# Substitutions in a minibinder against a bacterial XRE family transcriptional regulator

The target is a bacterial XRE family transcriptional regulator.

Target sequence: MFNIQLKEVHIGQEIDKRREELNMSKSEFGRLIGVPQQHVNRIFEKASIDTAKLIKISRVLDFNFFSLYCDIPNNVYAYMAAVALGDGNAMNNIGDAALASIIEQQKLKIEGMEESKTLLIDQINGLKDQISQLKSQLDDKNELINIYKQRVNQ

Starting binder sequence: SRRRRRRLRARLKEASIPFFKIMFRGPSRREVEELAESYARIAAEVRESGDEEYARVVQRQARGLLKLARRVGSPEAVEKLERILRSFQ

Folding the sequences together gives this model.
Amino acid sequence: MFNIQLKEVHIGQEIDKRREELNMSKSEFGRLIGVPQQHVNRIFEKASIDTAKLIKISRVLDFNFFSLYCDIPNNVYAYMAAVALGDGNAMNNIGDAALASIIEQQKLKIEGMEESKTLLIDQINGLKDQISQLKSQLDDKNELINIYKQRVNQ
Amino acid sequence: SRRRRRRLRARLKEASIPFFKIMFRGPSRREVEELAESYARIAAEVRESGDEEYARVVQRQARGLLKLARRVGSPEAVEKLERILRSFQ
């Protein structure tokens, strides 16, 4: 099933952002929507506008601003892609299929990280063994020094 | 081969997601140019494979993307997409 969530949108900011993306001047934008240039910034400051005006602005800026309020999840687009490639009933749960692919890729990454961790742990244990051997050699040399000290005293 | 066909399907599916997204929301020049590059690579591989089903899909989507490239005013994307379509003739 689709998980469609409604979002809060500062529509004026999104309109200004799209205008800039198109490299359209505020003057040109105002002309296309029938608003004097000095009033264009008032549109950008509004958190909401009426739907008739939003339809007109959507046409002028070639952007579906209504889509910002209702976020269509990527698994819906993945379903559209699967249908276009002729994948029928296997994609009835397209969200599950797309998620399974992402999970499989993450599992492979985690597996590689675990292998690296294991190699590092082995290296640490090897170094611990080397330290233990050096400590034992030090103990042997200290014992030898004590033997020589006893012979010198007498 | 079956392995090659599965790989092509996955790559074409991956490219199709952003294509449908910009069809729904609205194209930007940057997005269209990035997709044209992706489709050029996929189209070459599909053509070399001889898979006519995927060739039809690539051509259909390239024609749609060409309309978007003209709308955003990207001559680079238009030229690239026209080259893709010519390569299937």

All structures and outcomes here are computed rather than measured, with each effect judged at a predicted interface.

## Round 1: R9F

R9, in binder helix 1, lies against target L85 and forms a salt bridge with D87. With R9F, predicted affinity is neither raised nor lowered relative to the starting design, which remains the template, the best design so far. The ring contacts target A82 and L85, so added nonpolar contact may offset the lost salt bridge.

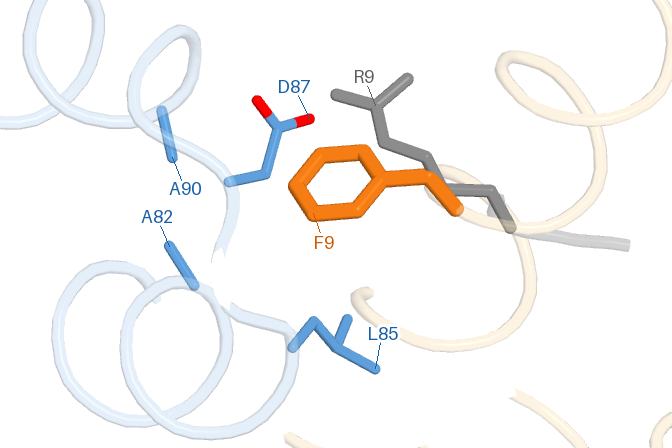
R9F beside target A82, L85 and D87, with the old side chain gray, the new one orange and target residues blue. Dashes in these pictures mark polar contacts in a single prediction; only those that persist from model to model count as bonds in the text.

## Round 2: F24R

F24, in binder helix 1, contacts target S67, I72 and Y77. For F24R, predicted binding is unchanged, and the template stands. Arginine keeps S67 and I72 and loses Y77, perhaps compensating through a hydrogen bond to the backbone of target C70.

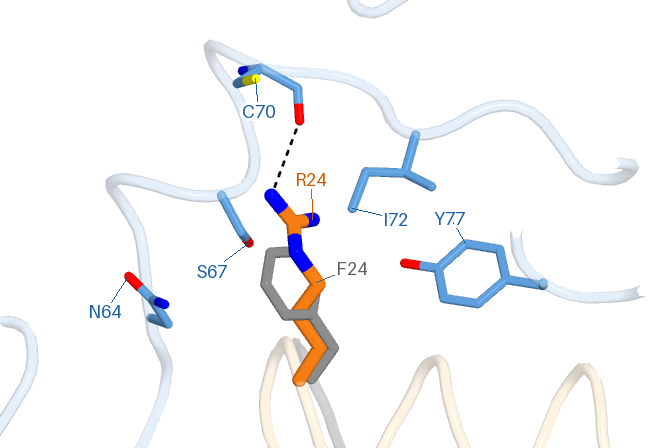
F24R with target S67, C70, I72 and Y77.

## Round 3: F20Y

F20, in binder helix 1, rests against target M80, A81 and A84. Modelling places F20Y level with the template, so F20 stays. Tyrosine covers the same residues, suggesting that its hydroxyl adds little.

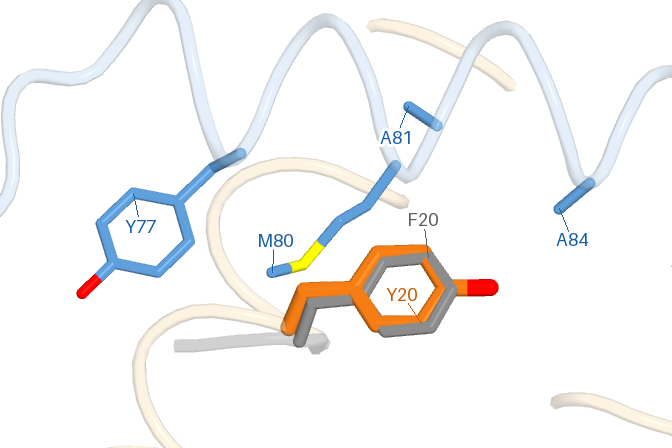
F20Y with target M80, A81 and A84.

## Round 4: K13F

K13, in binder helix 1, touches target L85. K13F raises predicted affinity and enters the template. The ring reaches target A78, A81, A82, L85, S101 and Q105. The gain may owe as much to removing a charge from this largely nonpolar patch as to adding the ring.

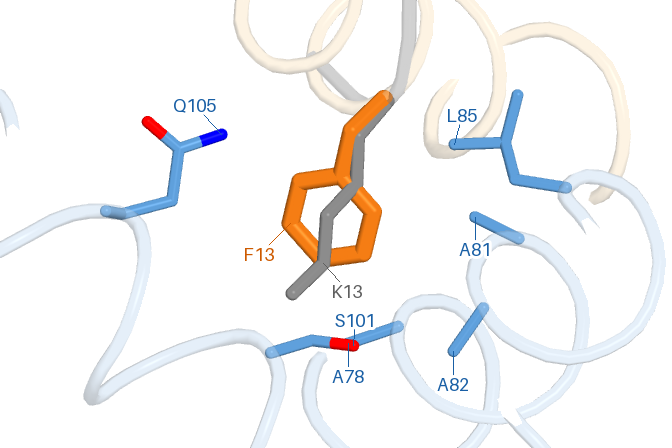
K13F with target A78, A81, A82, L85, S101 and Q105, the old binder overlaid on the new pose.

## Round 5: F24W

F24W enlarges the binder ring that meets target S67, I72 and Y77. Predicted binding is about the same, and F24 stays. Tryptophan retains I72 and Y77 but loses S67, while binder R25 gains a salt bridge with target D71. These changes may balance.

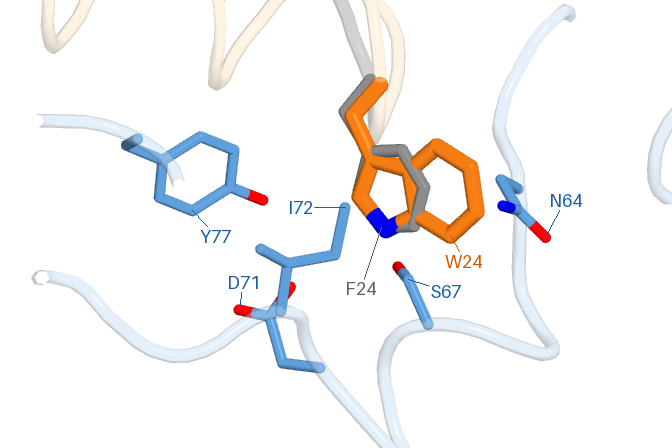
F24W with target S67, D71, I72 and Y77.

## Round 6: P27A

P27, in the loop after binder helix 1, hydrogen-bonds through its backbone to target R18. The prediction places P27A above the template, and it is carried forward. The backbone bond persists, and binder R71 gains contact with target D62. Local contacts do not explain the improvement, though removing proline may let the loop settle more favorably.

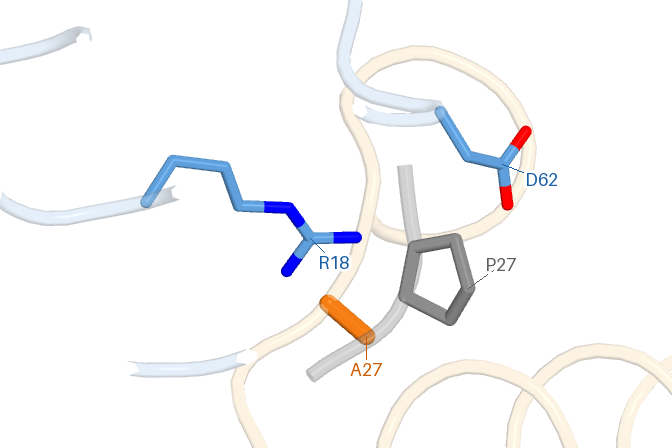
P27A with target R18 and D62.

## Round 7: Y54I

Y54, in binder helix 3, leans against target L85. Y54I neither raises nor lowers expected affinity and is not kept. Isoleucine makes no consistent target contact, and binder R9 loses its contacts with target L85 and S101. The tyrosine appears dispensable, perhaps because other binder residues also cover L85.

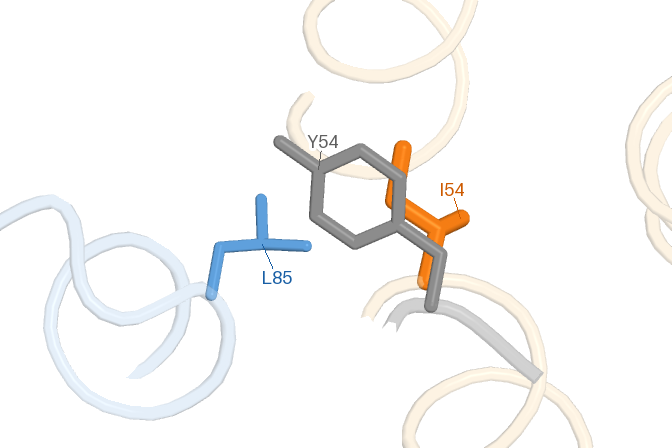
Y54I with target L85.

## Round 8: L68K

L68, in binder helix 3, only grazes target D62. For L68K, predicted binding improves, giving a new template. Lysine forms a salt bridge with D62, while binder R71 gives up its own, contacts target L22 and hydrogen-bonds to the V60 backbone. A positive charge probably suits this acidic neighbor better than leucine and may free R71 to bond elsewhere.

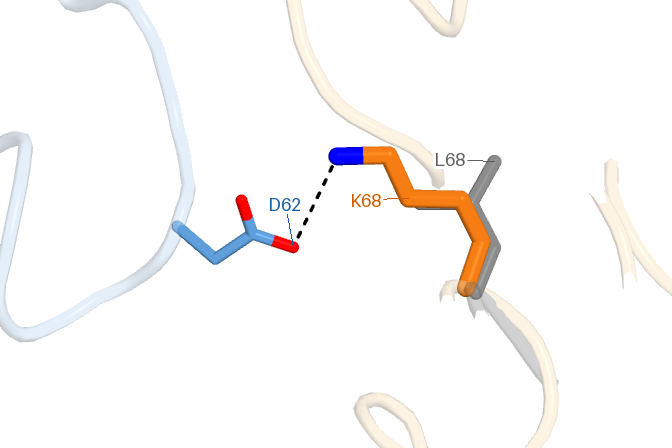
L68K with target D62.

## Round 9: I17Q

I17, in binder helix 1, sits against target Y77 and A78. Modelling places I17Q far below the template, and it is discarded. Glutamine only brushes target N74, N75 and A78, and the binder shifts. Binder R3 and R9 lose salt bridges with target E111 and D87, and binder L12 leaves target L85. A polar amide seems a poor replacement for a hydrophobic side chain that helps position the helix.

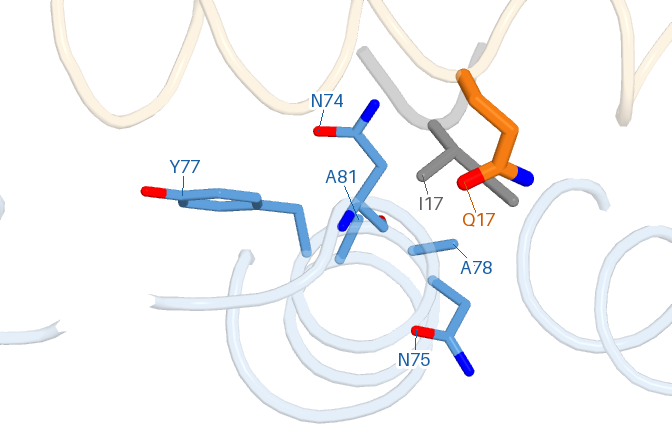
I17Q with target N74, N75, Y77 and A78.

## Round 10: S28T/E53H/G64P

Binder loop residue S28 lightly touches target R18 and E21. In binder helix 3, E53 skims target L85, and G64 has no stable target contact. S28T/E53H/G64P raises predicted affinity, and all three substitutions join the template.

T28 now rests against target E21, H53 hydrogen-bonds to the target L85 backbone, and P64 makes no lasting contact. Binder V57 gains contact with L85 as binder F13 and Y54 lose it. The new interactions may help, but no single substitution can be credited.

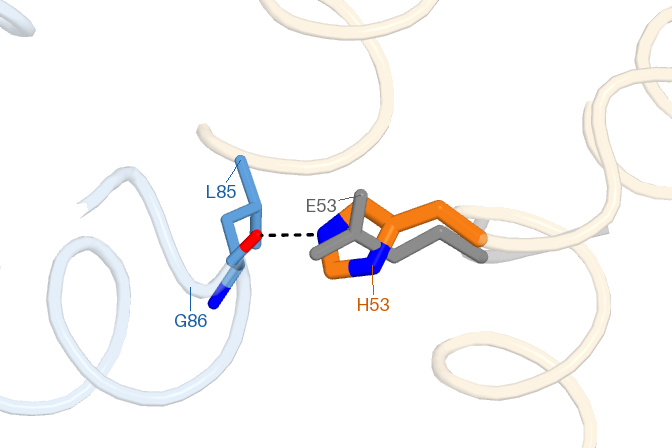
E53H with target L85 and G86.

## Round 11: F13A

Binder F13 now contacts target A78, A81, A82, S101 and I102. For F13A, predicted binding is essentially unchanged, so F13 stays. Alanine scarcely reaches target A81 and L85, while binder R5 gains a salt bridge with target D87 and binder R6 loses one with target E104. The ring appears unnecessary in this template, consistent with K13F having helped by removing lysine.

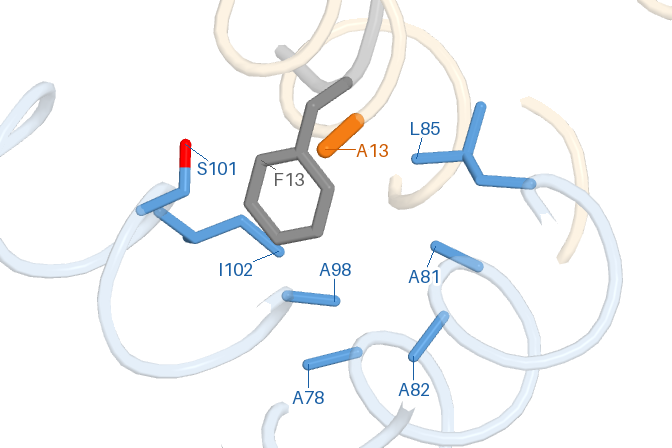
F13A with target A78, A81, A82, L85, S101 and I102.

## Round 12: S16G/R29Q/R71Q

S16, in binder helix 1, contacts target A81, and R29, in helix 2, hydrogen-bonds with target E21. R71, in helix 3, touches target L22 and D62 and bonds to the V60 backbone. The prediction places S16G/R29Q/R71Q below the template, and the set is dropped.

G16 hardly reaches A81. Q29 keeps the bond from its own backbone but loses the one to the E21 backbone, and Q71 retains only D62. Any of these losses could contribute.

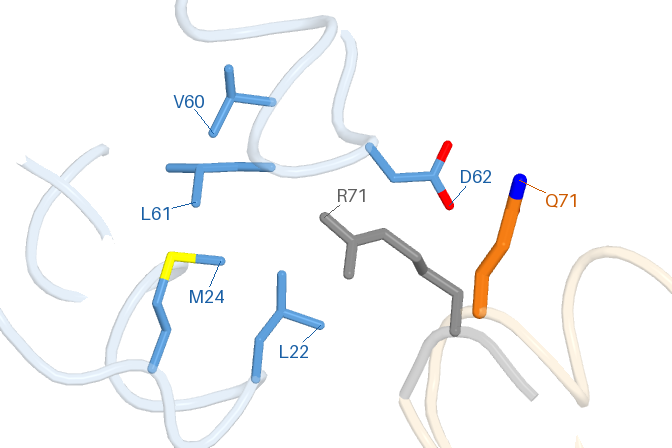
R71Q with target L22, V60 and D62.

## Round 13: F20V

F20V shrinks the binder side chain covering target M80, A81 and A84. Computed affinity is neither raised nor lowered, and F20 is retained. Valine contacts target Y77, M80 and A81, while binder I17 loses Y77. A smaller hydrophobic group apparently suffices.

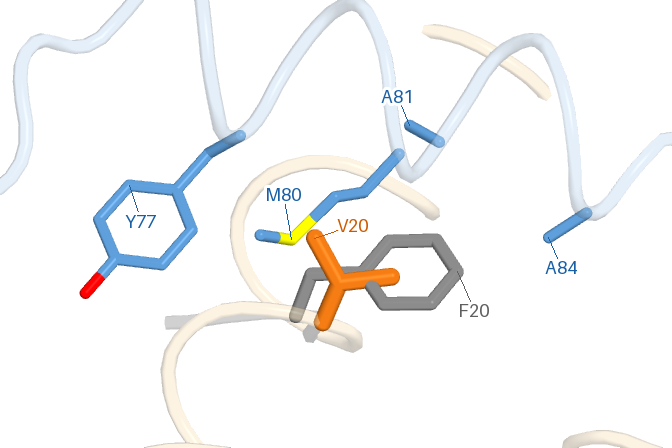
F20V with target Y77, M80, A81 and A84.

## Round 14: R71M

R71M removes the charge from the binder residue that meets target L22, D62 and the V60 backbone. Predicted binding is unchanged, and the template stands. Methionine keeps L22 and D62 without the hydrogen bond, suggesting that a long side chain can serve here without a charge.

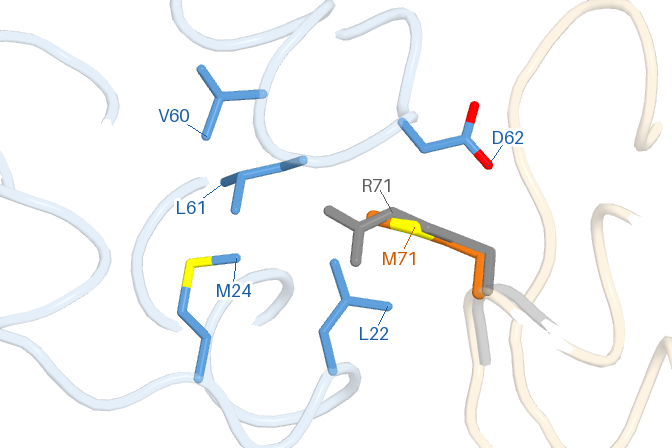
R71M with target L22, V60 and D62.

## Round 15: F13H

F13H puts a more polar ring where binder F13 meets target A78, A81, A82, S101 and I102. Modelling places it level with the template, so F13 remains. Histidine contacts the same alanines and target L85, and hydrogen-bonds to the A78 backbone. This may offset losing S101 and I102.

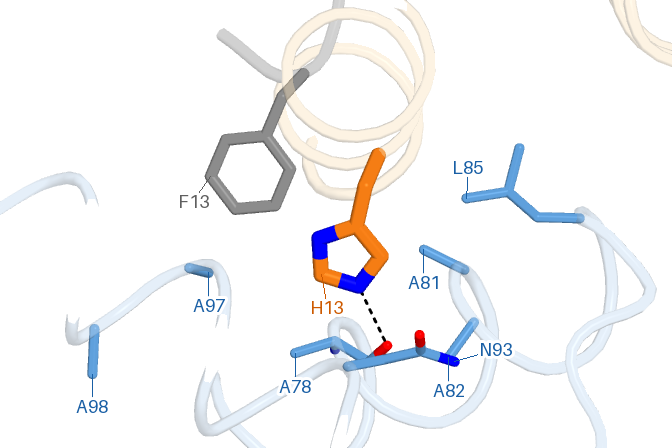
F13H with target A78, A81, A82 and L85.

## The combined design: K13F/P27A/S28T/E53H/G64P/L68K

The best design is the template from round 10, which is predicted to bind far better than the starting binder, with a confidently modelled interface.

Final binder sequence: SRRRRRRLRARLFEASIPFFKIMFRGATRREVEELAESYARIAAEVRESGDEHYARVVQRQARPLLKKARRVGSPEAVEKLERILRSFQ

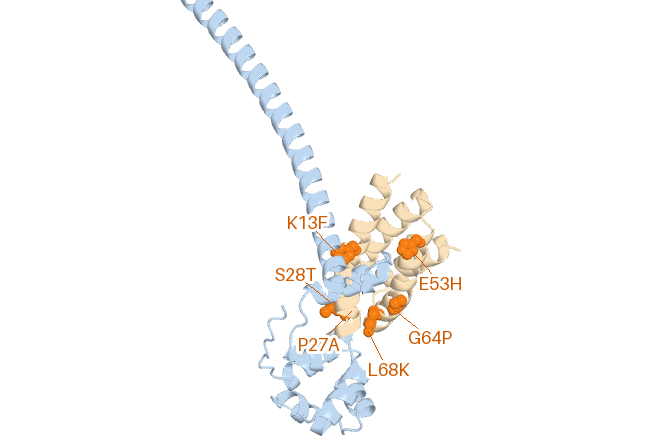
The final complex, with the target pale blue, the binder pale orange and side chains that differ from the start as orange spheres.

The predictions favor a largely nonpolar face on binder helix 1, where L12, F13, S16, I17 and F20 cover the target helix from Y77 to L85. Position 17 appears to need a hydrophobic side chain. Position 20 accepts phenylalanine, tyrosine or valine. At position 13, phenylalanine outperforms lysine, although alanine and histidine match it in the final template.

Around this face, the models favor alanine over proline at binder position 27, lysine at 68 opposite target D62, and T28/H53/P64 as a set. Binder positions 9, 24, 54 and 71 tolerate the single substitutions tried. The predictions argue against combining S16G/R29Q/R71Q and, most strongly, against polar glutamine at position 17.